# Substitutions in a minibinder against a Pseudoalteromonas rubra carrier protein

A helical phenylalanine, flanked by small hydrophobic residues and acidic side chains, marked the centre of the binding site on the target, a carrier domain-containing protein from Pseudoalteromonas rubra.

Target sequence: MKSEIENLPFYRVLCEAIENVQAESLSVFTSLESEDDLHNMSIQRLGLDSVQIFELVGNIEDLFSITLSDAQVFECKTLGELRSLCEENGVC

Starting 85-residue binder: SRLEEYKEELSEIVRAAETATPEELRRLTEEAVEVLKEVKRLMPDDEELNEKIDAFLEKAEEIRSYEEFLELIQSVFRALRRALR

The two are predicted to dock like this:
Amino acid sequence: MKSEIENLPFYRVLCEAIENVQAESLSVFTSLESEDDLHNMSIQRLGLDSVQIFELVGNIEDLFSITLSDAQVFECKTLGELRSLCEENGVC
Amino acid sequence: SRLEEYKEELSEIVRAAETATPEELRRLTEEAVEVLKEVKRLMPDDEELNEKIDAFLEKAEEIRSYEEFLELIQSVFRALRRALR
């Protein structure tokens, strides 16, 4: 289960994007047991303020070489929703 | 750089706005407006950034909540990030 999560391309990029903003936030992932746990996690559980969230999204866009709609990003509440948005923009 | 300093000022405003009362939010929005006018002067040829700034300036007097403030300012931050690369 943990290895299943660690092999997800979205998970690897998310961790890198978070590390560049606030590496201490990565501790929320040490107890993840399933893809469902990851996808249901509220973005707010990362403990980032709004400015840090802006930077996180920018890091994700850079790492995947995509551009996400501002309105759609604003509507995302969970990591699963953010992943779905990335997949809609060409991320596998 | 001067643009990075303005981005930091905006960041502090956004953080203060998160816990602001309605009156404090109005003051912080006015502070953001003044910073954004200076960003426009600094970056007159960046069409994307100026478009996002103009959108904020047009709605600034109508902002009544942190959510409304964030929705408008996030587009500016993303354009600022691109301008700084």

All structures and outcomes were computed predictions, and none was measured experimentally.

The binder's fourth helix covered that phenylalanine, target Phe54, with Leu70, Ile73, Gln74 and Phe77, while its first helix lay against target Val51. Each design was built on and compared with the current lead, initially the starting binder. Substitutions were carried forward only when a design became the lead.

## Glutamine 74 to tyrosine and arginine 81 to lysine

According to the structural model, this pair decreased binding. Binder Tyr74 still touched target Phe54, Asp70 and Phe74, but lacked glutamine's hydrogen bond to the Asp70 backbone. Binder Lys81 kept the salt bridge to target Glu55, losing the one to Asp62 and the hydrogen bond to the Gly58 backbone. Either substitution could have been responsible.

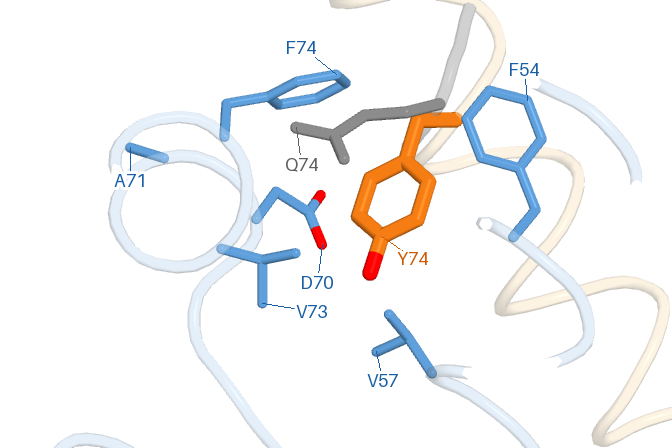
Glutamine 74 (gray) to tyrosine (orange), with target residues including Phe54, Asp70 and Phe74 in blue. Dashes in these pictures mark polar contacts in a single prediction; the text counts only contacts that most of the models share.

## Lysine 7 to alanine and arginine 78 to methionine

With these substitutions present, predicted binding appeared unaffected. Ala7, in the binder's first helix, gave up a salt bridge to target Glu55. Binder Met78 lost the bridges to target Glu61 and Asp70 but settled against Phe54 and Val57, while binder Arg82 paired with Asp70. The new contacts may have offset the losses.

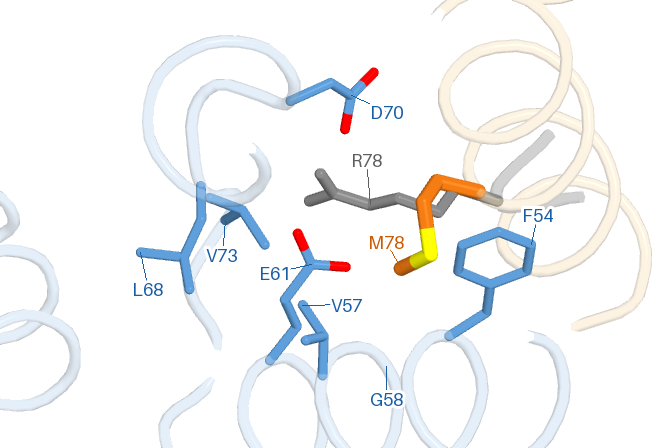
Arginine 78 to methionine, near target Phe54, Val57, Glu61 and Asp70.

## Arginine 85 to glutamate

The prediction for this charge reversal was essentially flat. The binder's last residue exchanged a salt bridge with target Asp62 for a like charge close to it. A mobile, solvent-exposed chain end may have made both interactions unimportant.

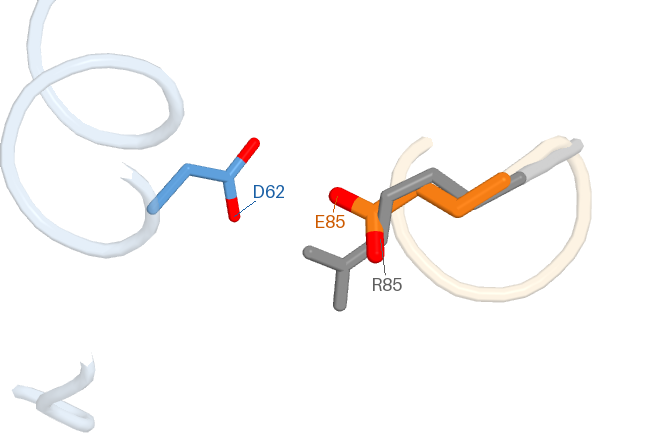
Arginine 85 to glutamate, beside target Asp62.

## Serine 75 to tyrosine

With tyrosine at position 75, the binder was predicted to bind far worse. The serine had hydrogen-bonded to target Asp70, whereas tyrosine found no stable partner, and binder Glu67 and Leu70 lost contact with target Phe74. The bulky ring plausibly disturbed the seating of the fourth helix.

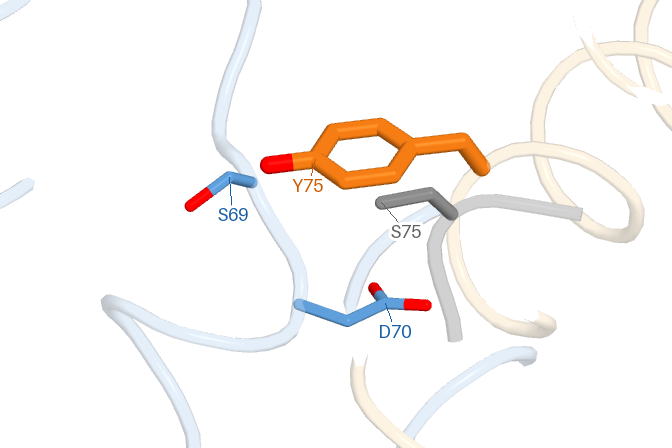
Serine 75 to tyrosine, near target Ser69 and Asp70.

## Glutamate 71 to methionine and arginine 85 to histidine

This variant's modelled engagement remained steady. Binder Met71 rested on target Phe74 as the glutamate had, while His85 only grazed target Asp62. The more hydrophobic side chain at position 71 reached no new partner.

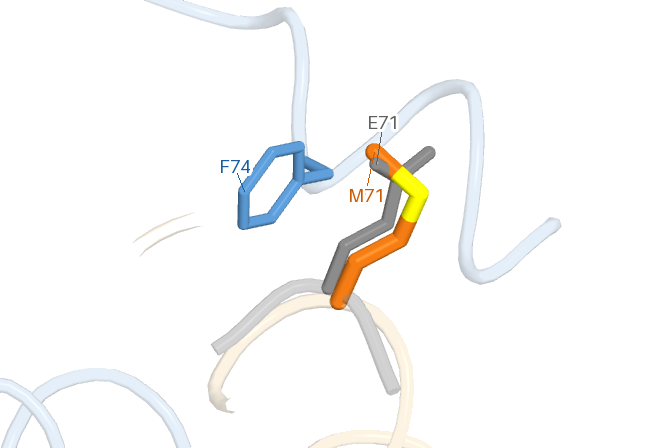
Glutamate 71 to methionine, beside target Phe74.

## Arginine 85 to glycine

Swapping in glycine gave a design expected to bind like the current lead. The salt bridge to target Asp62 disappeared, as did binder Gln74's packing against target Asp70, suggesting that both were dispensable.

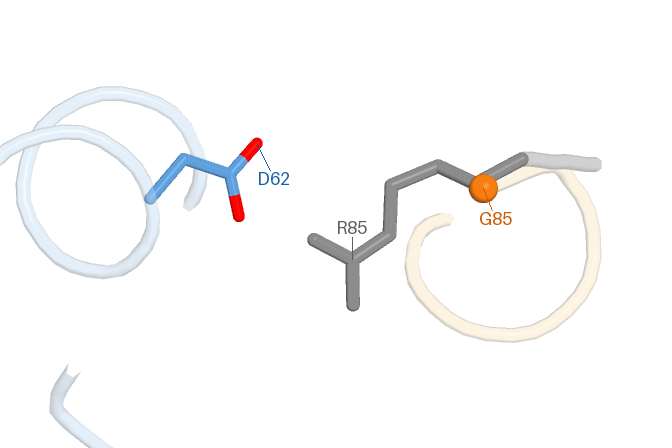
Arginine 85 to glycine, beside target Asp62.

## Arginine 78 to valine and arginine 85 to lysine

The model indicated that these substitutions greatly decreased binding. Binder Lys85 preserved the bridge to target Asp62, but Val78 scarcely reached target Glu61 and Asp70 and lost the hydrogen bond to the Leu68 backbone. Position 78 was the likelier cause, though it was not isolated: short, branched valine supplied neither arginine's charge nor methionine's reach.

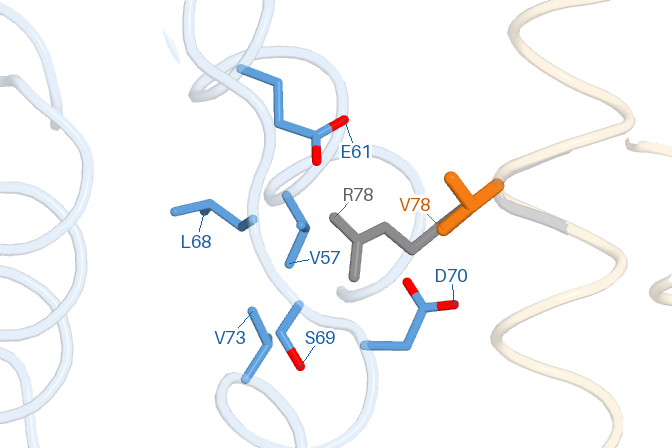
Arginine 78 to valine, near target Glu61, Leu68 and Asp70.

## Phenylalanine 77 to threonine

In the presence of threonine, computed binding appeared unchanged. Binder Thr77 still met target Phe54, although Ile73 no longer did and Gln74 stopped packing against target Asp70. The binder's phenyl ring apparently offered little advantage over a small side chain.

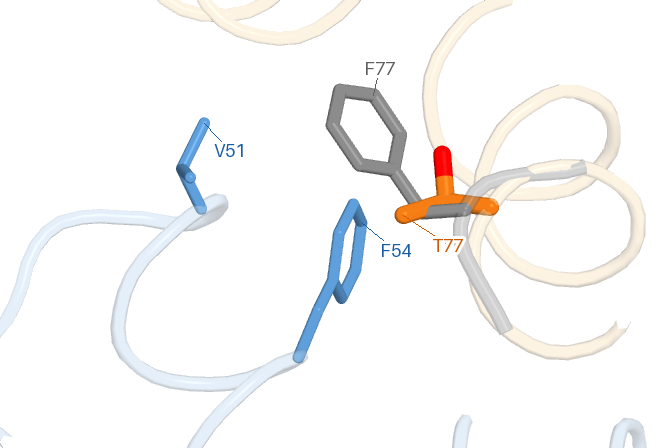
Phenylalanine 77 to threonine, near target Val51 and Phe54.

## Glutamine 74 to lysine

For lysine at position 74, predicted binding was down. It retained contact with target Phe54 and Phe74 but lost Asp70, including the backbone hydrogen bond. Binder Glu67, Leu70 and Glu71 also came away from target Phe74. A positive charge seemed a poor replacement for the amide, even on this acidic surface.

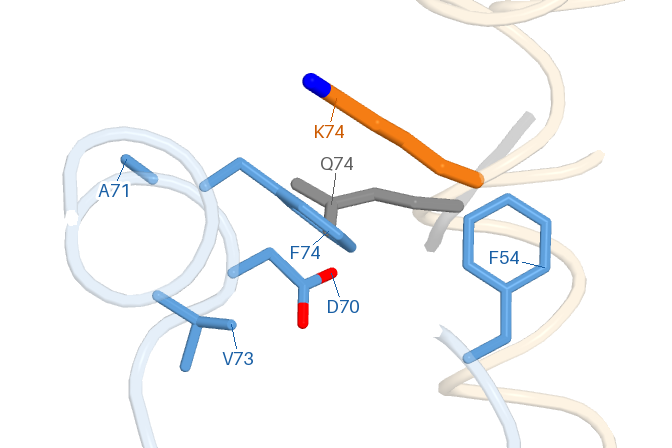
Glutamine 74 to lysine, among target Phe54, Asp70 and Phe74.

## Valine 14 to lysine and lysine 52 to arginine

With this pair in place, the binder was expected to bind far worse. Binder Val14 had rested against target Val51, and Lys52, in the binder's third helix, had just brushed target Asp70. The variant could not be placed reliably, so its contacts offered no explanation. Forcing a long, charged side chain against Val51 was one possible cause.

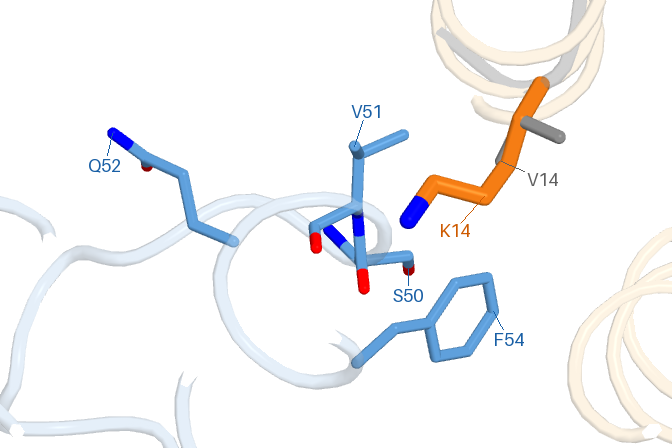
Valine 14 to lysine, overlaid on the earlier design's pose, near target Ser50, Val51 and Phe54.

## Arginine 15 to methionine and leucine 70 to valine

The variant's modelled engagement weakened. Binder Met15 lost the salt bridge to target Asp49 and most contact with Val51. Binder Val70 held target Phe54 but no longer reached Ser50 or Phe74. Both contacting helices were affected, and their contributions could not be separated.

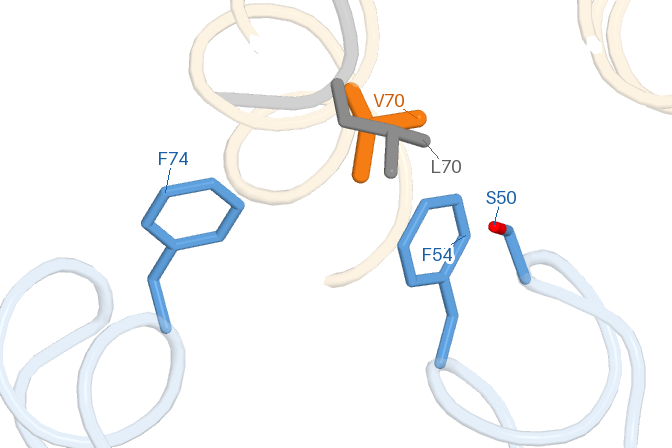
Leucine 70 to valine, near target Ser50, Phe54 and Phe74.

## Serine 11 to threonine and leucine 70 to phenylalanine

Introducing these substitutions produced a weaker predicted binder. Both residues kept their target partners, Val51 for Thr11 and Ser50, Phe54 and Phe74 for Phe70. However, binder Gln74 lost its hold on target Asp70, and binder Glu67 left target Phe74. The larger ring may have displaced its neighbours, although a threonine effect was not excluded.

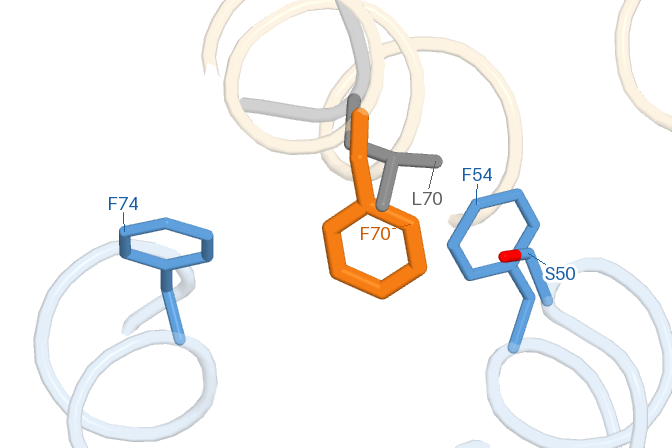
Leucine 70 to phenylalanine, near target Ser50, Phe54 and Phe74.

## Valine 14 to asparagine and glutamate 67 to phenylalanine

According to the model, this pair left binding about the same. Binder Asn14 traded packing against target Val51 for a hydrogen bond to Ser50, perhaps a fair exchange. Binder Phe67 lay against target Phe74, as the glutamate had.

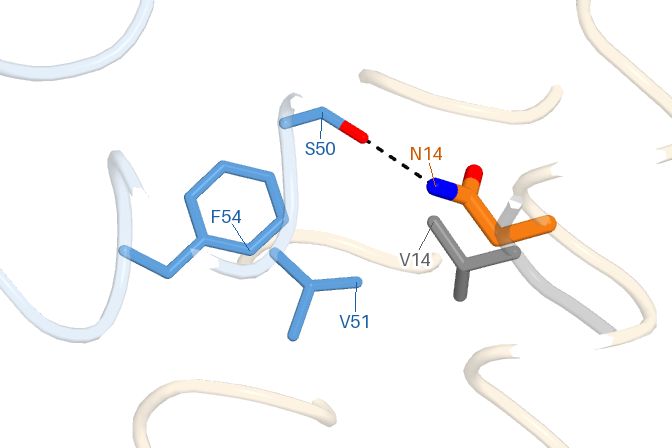
Valine 14 to asparagine, near target Ser50, Val51 and Phe54.

## Glutamine 74 to aspartate

With aspartate present, predicted binding appeared diminished. Binder Asp74 touched only target Phe54, losing Phe74 and the hydrogen bond to the Asp70 backbone. Tyrosine and lysine had also forfeited that bond, which suggested that glutamine's length and amide donor suited this position.

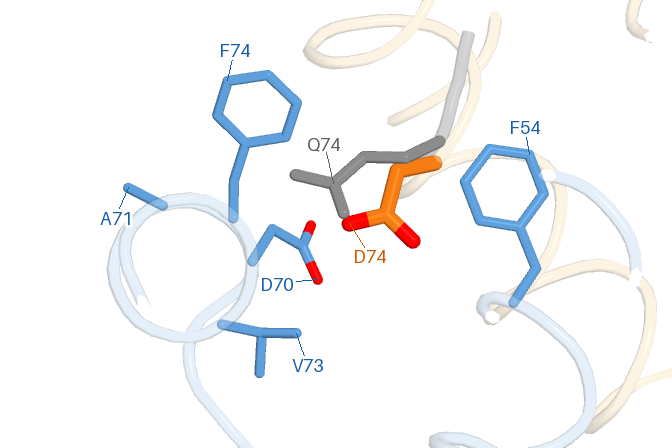
Glutamine 74 to aspartate, among target Phe54, Asp70 and Phe74.

## Glutamate 67 to arginine

For arginine at position 67, predicted binding was up. This residue, early in the fourth helix, kept its contact with target Phe74 and added a salt bridge to target Glu75. Offering a positive charge to that acidic edge probably explained the gain. The design became the current lead.

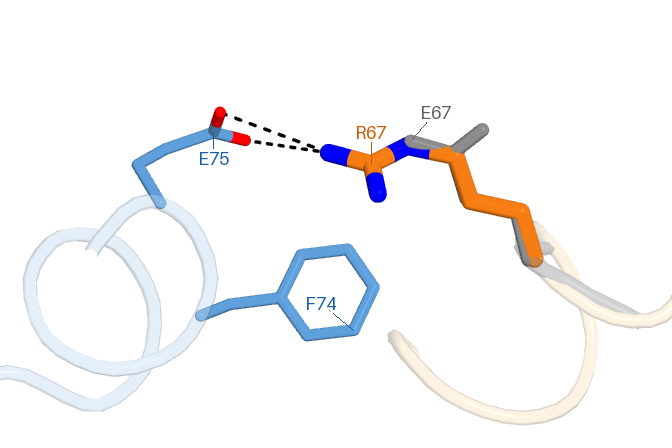
Glutamate 67 to arginine, beside target Phe74 and Glu75.

## Arginine 67 to phenylalanine and serine 75 to tyrosine

With both aromatic residues in place, the binder was predicted to bind worse. Binder Phe67 kept target Phe74 but gave up the bridge to Glu75. Binder Tyr75 leaned on target Asp70 without serine's hydrogen bond, and binder Gln74 lost its bond to that residue's backbone. Both substitutions plausibly contributed.

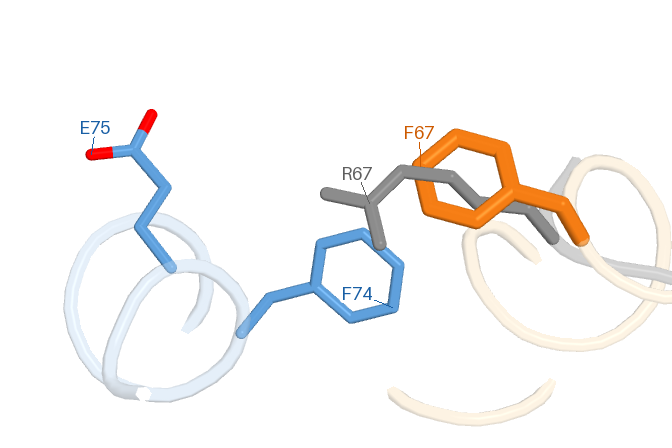
Arginine 67 to phenylalanine, beside target Phe74 and Glu75.

## Serine 11 to alanine

The alanine variant's computed engagement held steady. Binder Ala11 sat against target Val51 as serine had, implying that the hydroxyl added little at this hydrophobic contact.

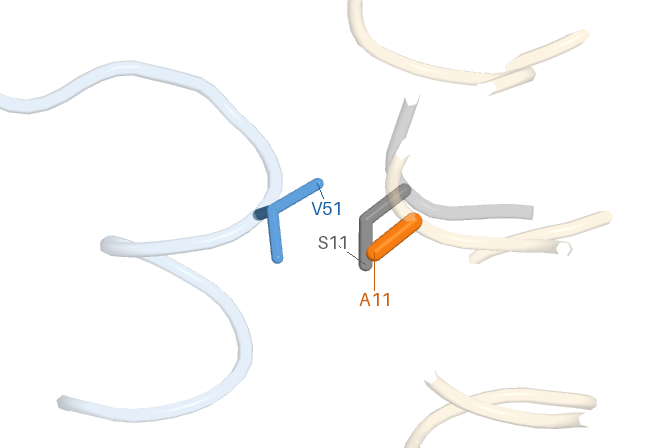
Serine 11 to alanine, beside target Val51.

## Phenylalanine 77 to tyrosine and arginine 85 to glutamine

Swapping in this pair yielded a stronger predicted binder. Binder Tyr77 kept target Phe54, extended its packing to Val51 and Glu55, and hydrogen-bonded to Glu55. Binder Gln85 replaced the salt bridge to target Asp62 with a hydrogen bond. The earlier tolerance at position 85 pointed toward the tyrosine, but neither substitution was tested alone. Both joined Arg67 in the current lead.

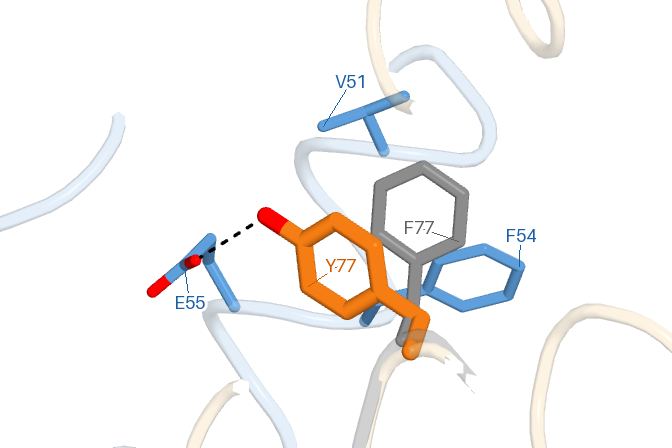
Phenylalanine 77 to tyrosine, near target Val51, Phe54 and Glu55.

## Arginine 67 to tyrosine and leucine 70 to alanine

In the structural model, these substitutions left binding essentially unchanged. Binder Tyr67 lost the bridge to target Glu75, and binder Ala70 touched only target Phe74. Meanwhile, binder Glu18 formed hydrogen bonds with target Ser50, and binder Arg78 reached target Val57, possibly compensating. The current lead was retained.

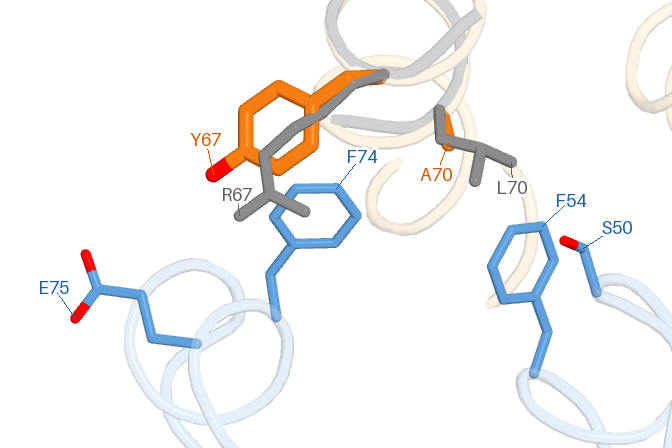
Leucine 70 to alanine and arginine 67 to tyrosine, near target Ser50, Phe54, Phe74 and Glu75.

## The design carrying Arg67, Tyr77 and Gln85

The best design combined glutamate 67 to arginine, phenylalanine 77 to tyrosine and arginine 85 to glutamine. It was predicted to bind far better than the starting binder, with a confidently modelled interface.

Final sequence: SRLEEYKEELSEIVRAAETATPEELRRLTEEAVEVLKEVKRLMPDDEELNEKIDAFLEKAEEIRSYREFLELIQSVYRALRRALQ

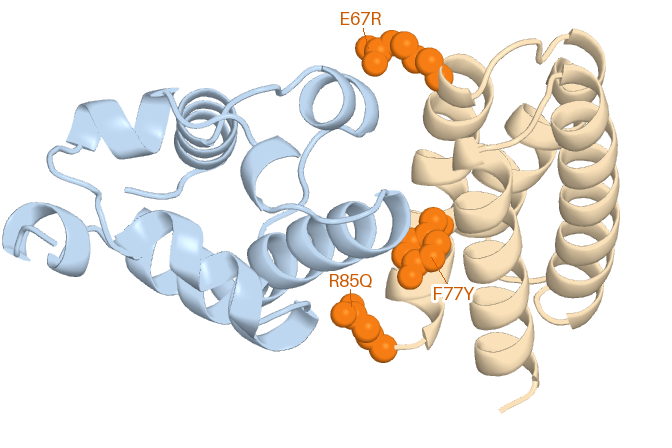
The final complex, with the target in pale blue, the binder in pale orange and side chains that differ from the start as orange spheres.

## What the predictions favored

The predictions favored a helix that covered target Phe54 and Phe74 while offering hydrogen bonds and positive charges to the surrounding acids. On the binder, this meant glutamine at 74 and a small serine at 75 facing target Asp70, arginine at 67 reaching target Glu75, and probably tyrosine at 77 bonding to target Glu55. Position 78 appeared to need a long side chain, either arginine or methionine. Binder Arg15 and Arg81 provided further salt bridges, though neither was changed alone.

Binder position 85 was permissive, and position 11 accepted alanine. Position 70 followed no simple size rule: in paired substitutions, valine and phenylalanine accompanied weaker predicted binding, whereas alanine was tolerated. The predictions argued most clearly against replacing binder Gln74 or placing tyrosine at 75, and, from paired substitutions only, against valine at 78 and lysine at 14.